# A helical minibinder against a Bacillales RNA polymerase protein

The target is an RNA polymerase protein from Bacillales, and the chain studied here may represent a single domain.

Target sequence: MQEILVQRAKEGDAEAFAQLFSQFENDLYKMAYVYVGNEADALDVVQEVAYRSFKYIHSLQSVTYIKTWLMRIAINCATDLLKKREQILPCEAELEISEEPLEELPEKWALEDVMTKLTKEEKDVILLRFYHDYTLSQVAQVLQLKLGTAKTILYRALKKLKQALEQEVQG

Starting sequence of the 71-residue minibinder: SRRERIRLQKELIITKLNMLKMLEIQMEATETGKEESPKNLRAVRMFAIYAKKAKRLAAQLGRAIAEEARQ

The predicted pose of the binder on its target:
């Protein structure tokens, strides 16, 4: 079923693509929300993911990697949006954008305070592990890392989280 | 009340200690190549659950402190 939609989307069938993309929209929205922190920006990221993925789906090497491929695009889109935010003076969040959620609003990221001590790579590895039950091999594929590098980054992130929590507990 | 503040502080400490235990399990699994074991996958999920609980408790504690200061 999914293979047929991917093949048709690769041939430029926009309706097949829309049907395929709808299966991932909720996961993409939740991931985007973790990065950008509000509904309006998360919806903008999802729209940009749809645009970029439709534009480049013909280059997808294997249909079995569609989810990891979309997640990689989502991380890049969210990162690009955050960079634009830094260049523009912040204003109060404008949450009057349509509230037509794909499902339920995602939970606010519960690890925000602890995550401030992690590098971007460490955050990416931790988020993929925690949110999507990705194997370490899948994390490596999404982030375009060797498996051993992903392991090293994971261990470093876990160590930093442990140290930060130890400081909080000890006072 | 003071009893509520103390109760929340105790629960928060216990929750953070549980988070530390889940991190230790994950670090050991990473060192021994058992990242995908059922024990480790449970530790990953439980860490996230405890982290959410810790955030909720911290918010409740903040409100209890503010309420106590008004008395």
């Amino acid at each position: 079923m999914q293979e047929i939609l991917v093949q048709r989307a690769k041939e430029g069938d926009a309706e097949a693509f829309a049907q395929l993309f709808s299966q991932f929209e909720n996961d993409l929205y939740k991931m985007a929300y973790v990065y950008v922190g509000n509904e309006a920006d998360a919806l903008d990221v999802v729209q940009e993911v749809a645009y970029r993925s439709f534009k480049y789906i013909h280059s997808l090497q294997s249909v079995t990697y569609i989810k990891t491929w979309l997640m990689r695009i989502a991380i890049n889109c969210a990162t690009d949006l955050l960079k634009k935010r830094e260049q523009i003076l912040p204003c109060e969040a404008e949450l009057e954008i349509s509230e037509e959620p794909l499902e339920e609003l995602p939970e606010k990221w519960a690890l925000e305070d602890v995550m401030t001590k992690l590098t971007k790579e460490e955050k990416d590895v931790i988020l993929l592990r925690f949110y999507h039950d990705y194997t370490l091999s899948q994390v490596a594929q999404v982030l375009q890392l060797k498996l051993g590098t992903a392991k090293t980054i994971l261990y470093r992130a876990l160590k930093k989280l442990k140290q930060a929590l130890e400081q909080e507990v000890q006072g | 009340s003071r009893r509520e503040r103390i109760r929340l502080q105790k629960e928060l400490i216990i929750t953070k200690l549980n988070m530390l235990k889940m991190l230790e399990i994950q670090m050991e699994a990473t060192e021994t190549g058992k990242e995908e074991s059922p024990k480790n996958l449970r530790a990953v999920r439980m860490f996230a659950i405890y982290a959410k609980k810790a955030k909720r408790l911290a918010a409740q504690l903040g409100r209890a402190i503010a309420e106590e200061a008004r008395q």

The site is mostly helical. The target's Tyr155, Leu158, Leu161, Leu165 and Val169 form a nonpolar strip, bordered by charged residues such as Lys151, Lys162 and Glu168. Arg129, Phe130 and Leu136 form a neighboring patch. The binder lays its first helix along the strip and reaches the patch with a loop and its second helix.

All effects on binding are estimated from computed structures, and none has been tested by experiment. Every mutation is in the binder, and every residue numbered above 100 belongs to the target. The starting design is the first running best.

## 1. Positions 16 and 23

Lysine 16 to isoleucine and leucine 23 to alanine together make predicted affinity fall sharply. In the starting design, Lys16 forms a salt bridge with the target's Glu168, and Leu23 rests against Leu161 and Lys162. The variant cannot be placed reliably on the target. Losing either the charge pair or the nonpolar bulk could be responsible.

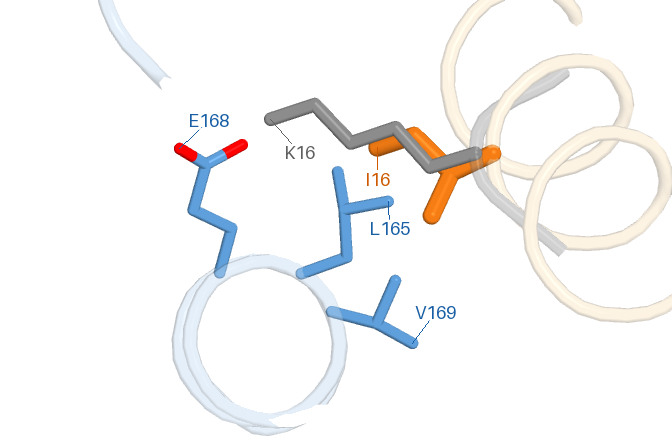
Lysine 16 to isoleucine is overlaid on the earlier pose, with the old side chain gray, the new one orange, and the target's Leu165, Glu168 and Val169 blue. The close-ups each come from a single predicted structure, whose polar contacts are dashed; some don't hold up in repeat predictions, and the text doesn't count them.

## 2. Positions 23, 44 and 55

With leucine 23 to tryptophan, valine 44 to leucine and lysine 55 to tyrosine, the design is predicted to bind far more weakly. Leu23 originally meets the target's strip, Val44 its Phe130 and Lys55 its Ala110. No dependable binding arrangement emerges for the variant. All three side chains grow, so crowding is plausible, though its source is unclear.

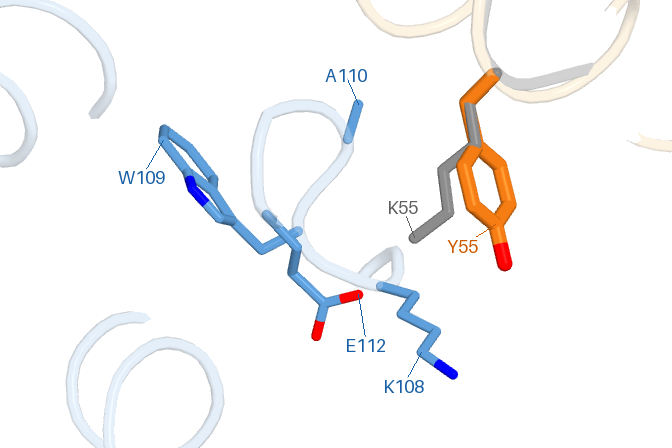
Lysine 55 to tyrosine is overlaid on the earlier pose near the target's Lys108, Trp109, Ala110 and Glu112.

## 3. Position 44

Valine 44 to isoleucine gives a better predicted binder. Val44 contacts the target's Phe130, while Ile44, one carbon larger, also reaches Arg129. Elsewhere, the binder's Lys55 gains a salt bridge with Asp113. Isoleucine probably fills the space more completely while keeping valine's branching near the backbone. This variant becomes the running best.

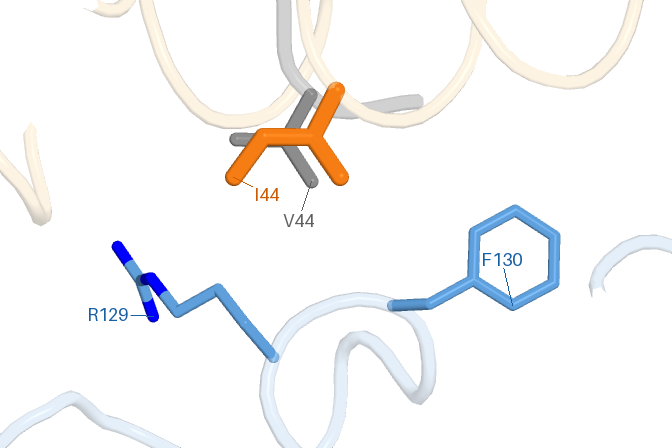
Valine 44 to isoleucine is shown beside the target's Arg129 and Phe130.

## 4. Positions 30, 47 and 52

Combining threonine 30 to phenylalanine, phenylalanine 47 to threonine and lysine 52 to leucine is expected to hurt binding greatly. Phe30 keeps threonine's contact with the target's Tyr155 and adds Lys151. Position 47 exchanges Leu111 for Phe130, and Leu52 only grazes Ala110. The binder's Glu35 and Lys55 also lose their salt bridges. These losses may outweigh the added packing, and the variant is set aside.

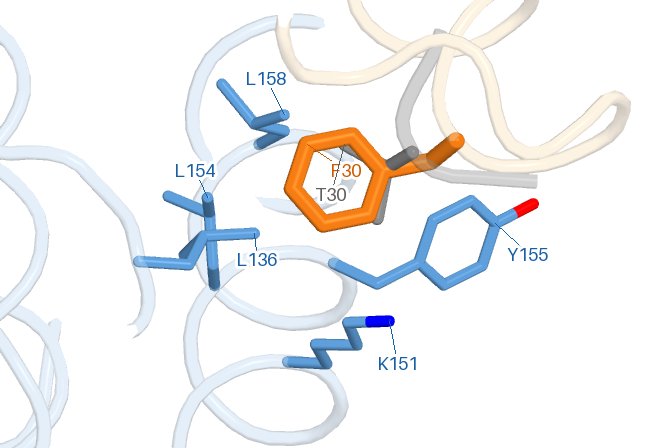
Threonine 30 to phenylalanine is shown among the target's Leu136, Lys151, Leu154, Tyr155 and Leu158.

## 5. Positions 17, 20 and 24

Leucine 17 to phenylalanine, leucine 20 to valine and glutamate 24 to aspartate leave predicted affinity about the same. Phe17 still meets the target's Val169, and Val20 retains Lys162, Leu165 and Glu166. Asp24 gains a salt bridge with Lys162, while the binder's Lys55 loses its own with Asp113. This stretch seems to tolerate changes of size that preserve chemical character. The running best stands.

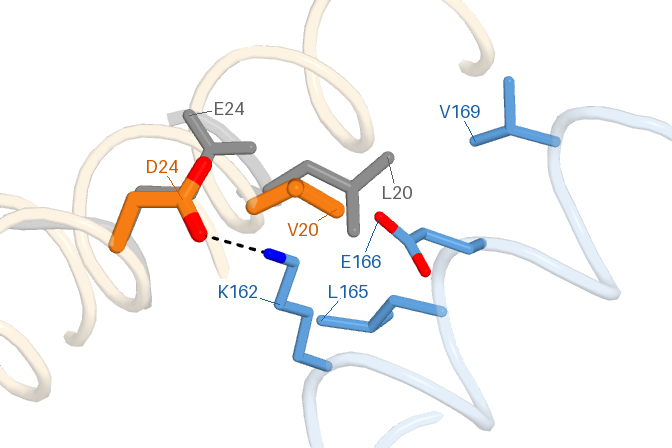
Leucine 20 to valine and glutamate 24 to aspartate are shown with the target's Lys162, Leu165, Glu166 and Val169.

## 6. Position 27

Methionine 27 to glutamine alone causes a large fall in predicted affinity. Met27 nestles among the target's Tyr155, Leu158, Lys159 and Lys162, whereas Gln27 retains only Tyr155. The two side chains are similar in length, so polarity is the likely cause. An amide is costly to remove from water and gains little among a ring, a leucine and the hydrocarbon stems of lysines. Methionine stays.

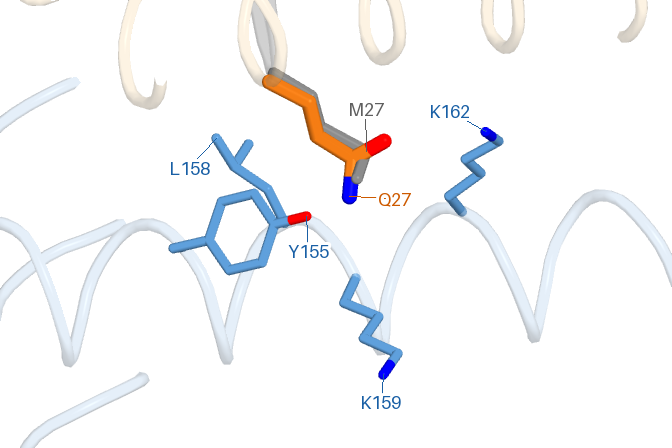
Methionine 27 to glutamine is shown against the target's Tyr155, Leu158, Lys159 and Lys162.

## 7. Positions 30, 36 and 41

Threonine 30 to tyrosine, glutamate 36 to glutamine and leucine 41 to glutamate yield a much poorer predicted binder. Tyr30 gains hydrogen bonds to the target's backbone at Lys151 and Thr152, and Glu41 pairs with Arg129. However, Gln36 gives up glutamate's salt bridge with Arg129, its contact with Thr135 and its hydrogen bond to the Leu136 backbone. The binder also shifts on the target. The new polar contacts apparently cannot make up for this disruption.

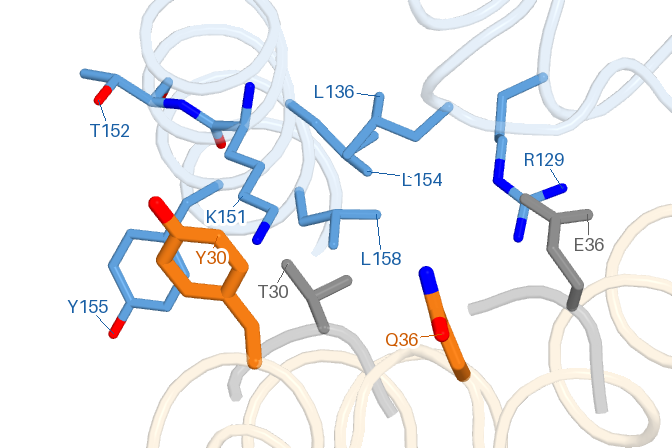
Threonine 30 to tyrosine and glutamate 36 to glutamine are shown with target residues including Arg129, Leu136, Lys151, Thr152 and Tyr155.

## 8. Positions 16, 26 and 36

After lysine 16 to leucine, glutamine 26 to methionine and glutamate 36 to aspartate, predicted affinity falls steeply. Leu16 picks up the target's Trp109 but cannot form a salt bridge with Glu168, and Met26 adds contact with Phe130. Asp36 still pairs with Arg129 but loses the hydrogen bond to Leu136. Trading these polar interactions for nonpolar contact appears unfavorable.

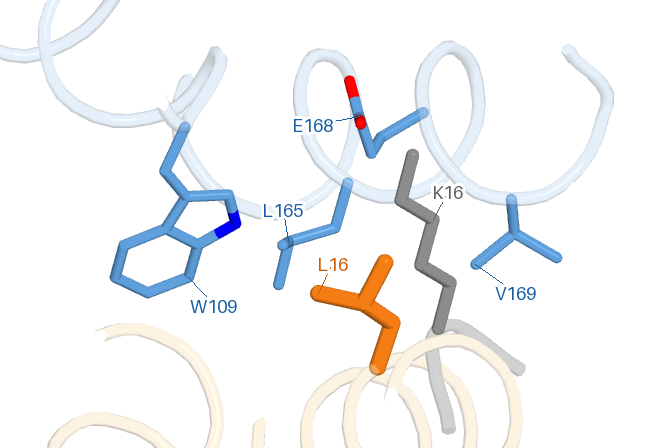
Lysine 16 to leucine is shown near the target's Trp109, Leu165, Glu168 and Val169.

## 9. Positions 24, 36 and 52

A variant carrying glutamate 24 to arginine, glutamate 36 to aspartate and lysine 52 to methionine is predicted to bind much more weakly. Arg24 nearly loses touch with the target's Lys162, perhaps because like charges repel. Met52 contacts Glu107 as well as Ala110, and Asp36 keeps all of glutamate's partners. The charge reversal is a suspect, but this step does not isolate it.

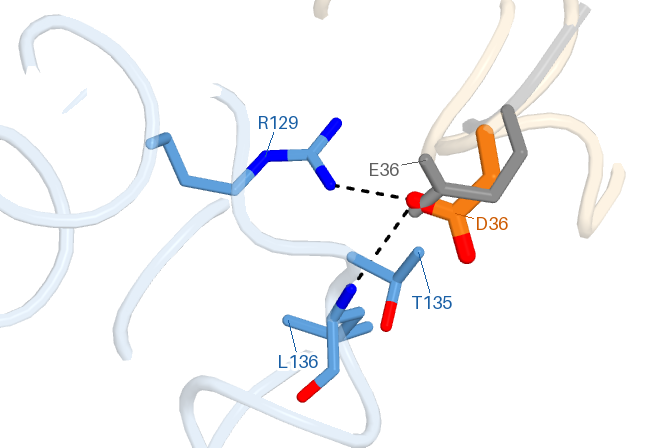
Glutamate 36 to aspartate is shown beside the target's Arg129, Thr135 and Leu136.

## 10. Position 45

Arginine 45 to methionine is expected to hurt binding severely. Arg45 has no persistent partner on the target, yet the variant has no trustworthy modeled placement. The contacts do not explain this result. Arginine may support the binder's own fold or its overall charge balance.

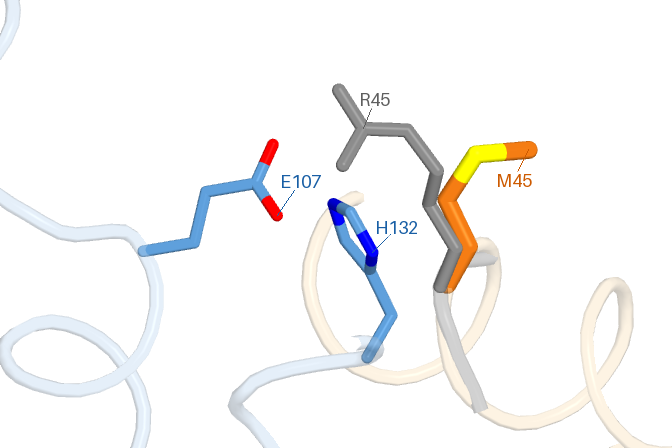
Arginine 45 to methionine is overlaid on the earlier pose with the target's Glu107 and His132.

## 11. Positions 36 and 44

Pairing glutamate 36 to aspartate with isoleucine 44 to valine makes a far poorer predicted binder. Both positions keep their target partners, including Arg129, so the contacts offer no clear cause. Valine undoes step 3, but the loss here is larger than that gain, which suggests that the shorter acid also carries a cost. The running best keeps Glu36 and Ile44.

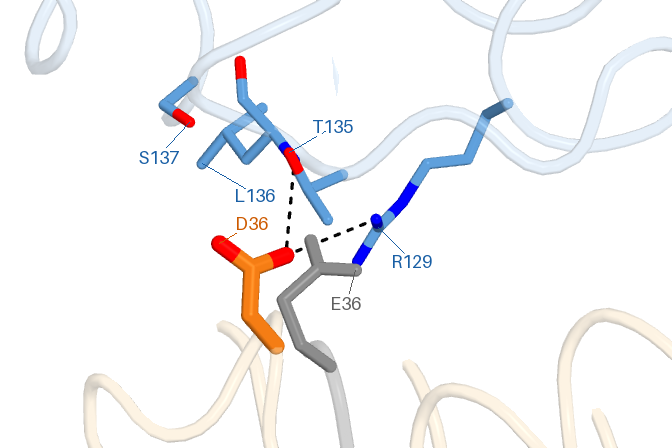
Glutamate 36 to aspartate is shown with the target's Arg129, Thr135, Leu136 and Ser137.

## 12. Positions 30 and 49

With threonine 30 to leucine and isoleucine 49 to valine, predicted affinity rises. Thr30 touches only the target's Tyr155, while Leu30 also reaches Lys151 and Leu154. Position 49 goes from brushing Glu107 to having no lasting contact. Wider coverage of the nonpolar strip is the likelier explanation, although the mutations arrive together. Both enter the running best.

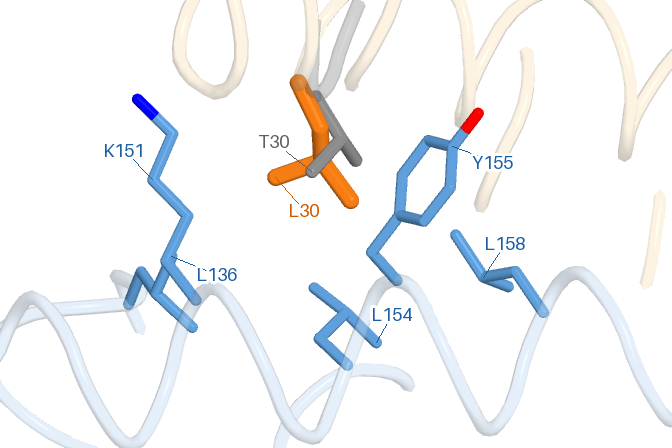
Threonine 30 to leucine is shown among the target's Leu136, Lys151, Leu154, Tyr155 and Leu158.

## 13. Position 19

Methionine 19 to leucine makes no appreciable difference to predicted affinity. Either side chain lies against the target's Leu165, suggesting that both supply enough nonpolar surface here. The running best retains methionine.

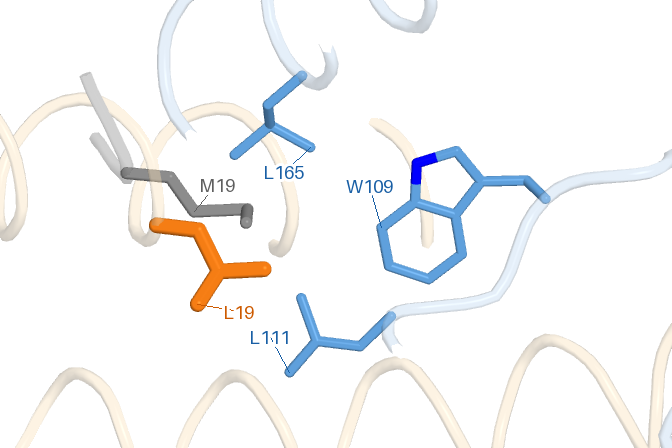
Methionine 19 to leucine is shown near the target's Trp109, Leu111 and Leu165.

## 14. Positions 11, 20 and 48

Glutamate 11 to alanine, leucine 20 to isoleucine and alanine 48 to valine produce a design predicted to bind more tightly. Val48 reaches the target's Phe130, where alanine makes no regular contact. Ile20 keeps leucine's partners, the binder's Leu17 regains Val169, and position 11 stays off the interface. The added packing may explain the gain, but no single mutation can be credited. All three are carried forward.

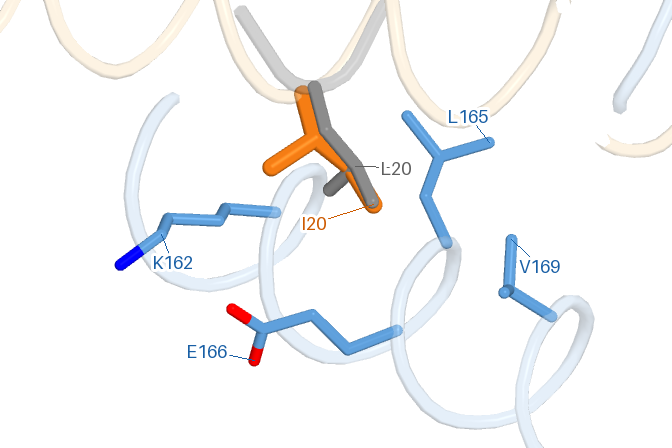
Leucine 20 to isoleucine is shown against the target's Lys162, Leu165, Glu166 and Val169.

## 15. Position 49

Changing valine 49 to isoleucine leaves predicted binding essentially level. Neither residue holds a contact with the target, and valine stays. This indifference supports the inference that Leu30 accounts for the gain in step 12.

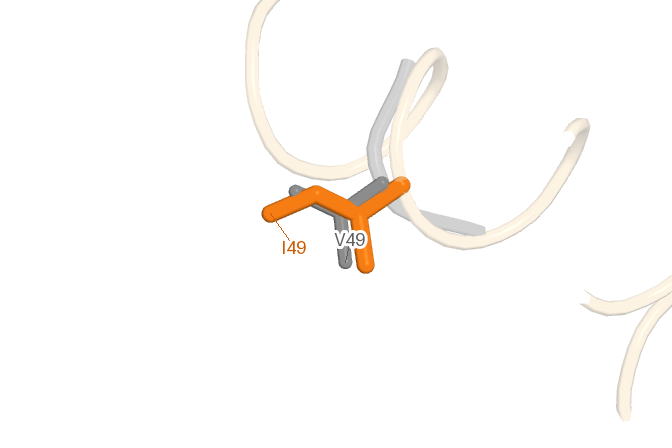
Valine 49 to isoleucine is shown with no target residue close enough to draw.

## What the target wants from a binder

The best design overall comes from step 14 and is predicted to bind far more tightly than the start, with a confidently modeled interface. It differs from the start at Ala11, Ile20, Leu30, Ile44, Val48 and Val49.

Final sequence: SRRERIRLQKALIITKLNMIKMLEIQMEALETGKEESPKNLRAIRMFVVYAKKAKRLAAQLGRAIAEEARQ

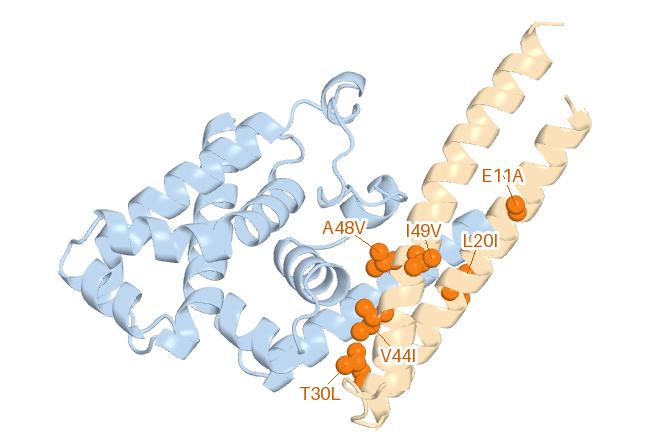
The final complex is shown with the target pale blue, the binder pale orange, and side chains that differ from the start as orange spheres.

The predictions favor a continuous nonpolar face on the binder's first helix, formed by positions 17, 19, 20, 23, 27 and 30. Methionine suits position 27 and leucine position 30, both beside the target's Tyr155, while positions 17, 19 and 20 accept some variation in shape. On the second helix, the favored arrangement gathers Ile44, Phe47 and Val48 around the target's Phe130.

Around this core, the predictions favor complementary charges: the binder's Lys16 against Glu168, an acid at position 24 against Lys162, Glu35 against Lys151, and Glu36 against Arg129.

They argue most directly against glutamine at position 27 and methionine at position 45, even though Arg45 has no steady contact. With less certainty, because the evidence comes from combined mutations, they also disfavor shortening or neutralizing Glu36, removing the charge at 16, reversing it at 24, greatly resizing Leu23, and placing an aromatic ring at 30.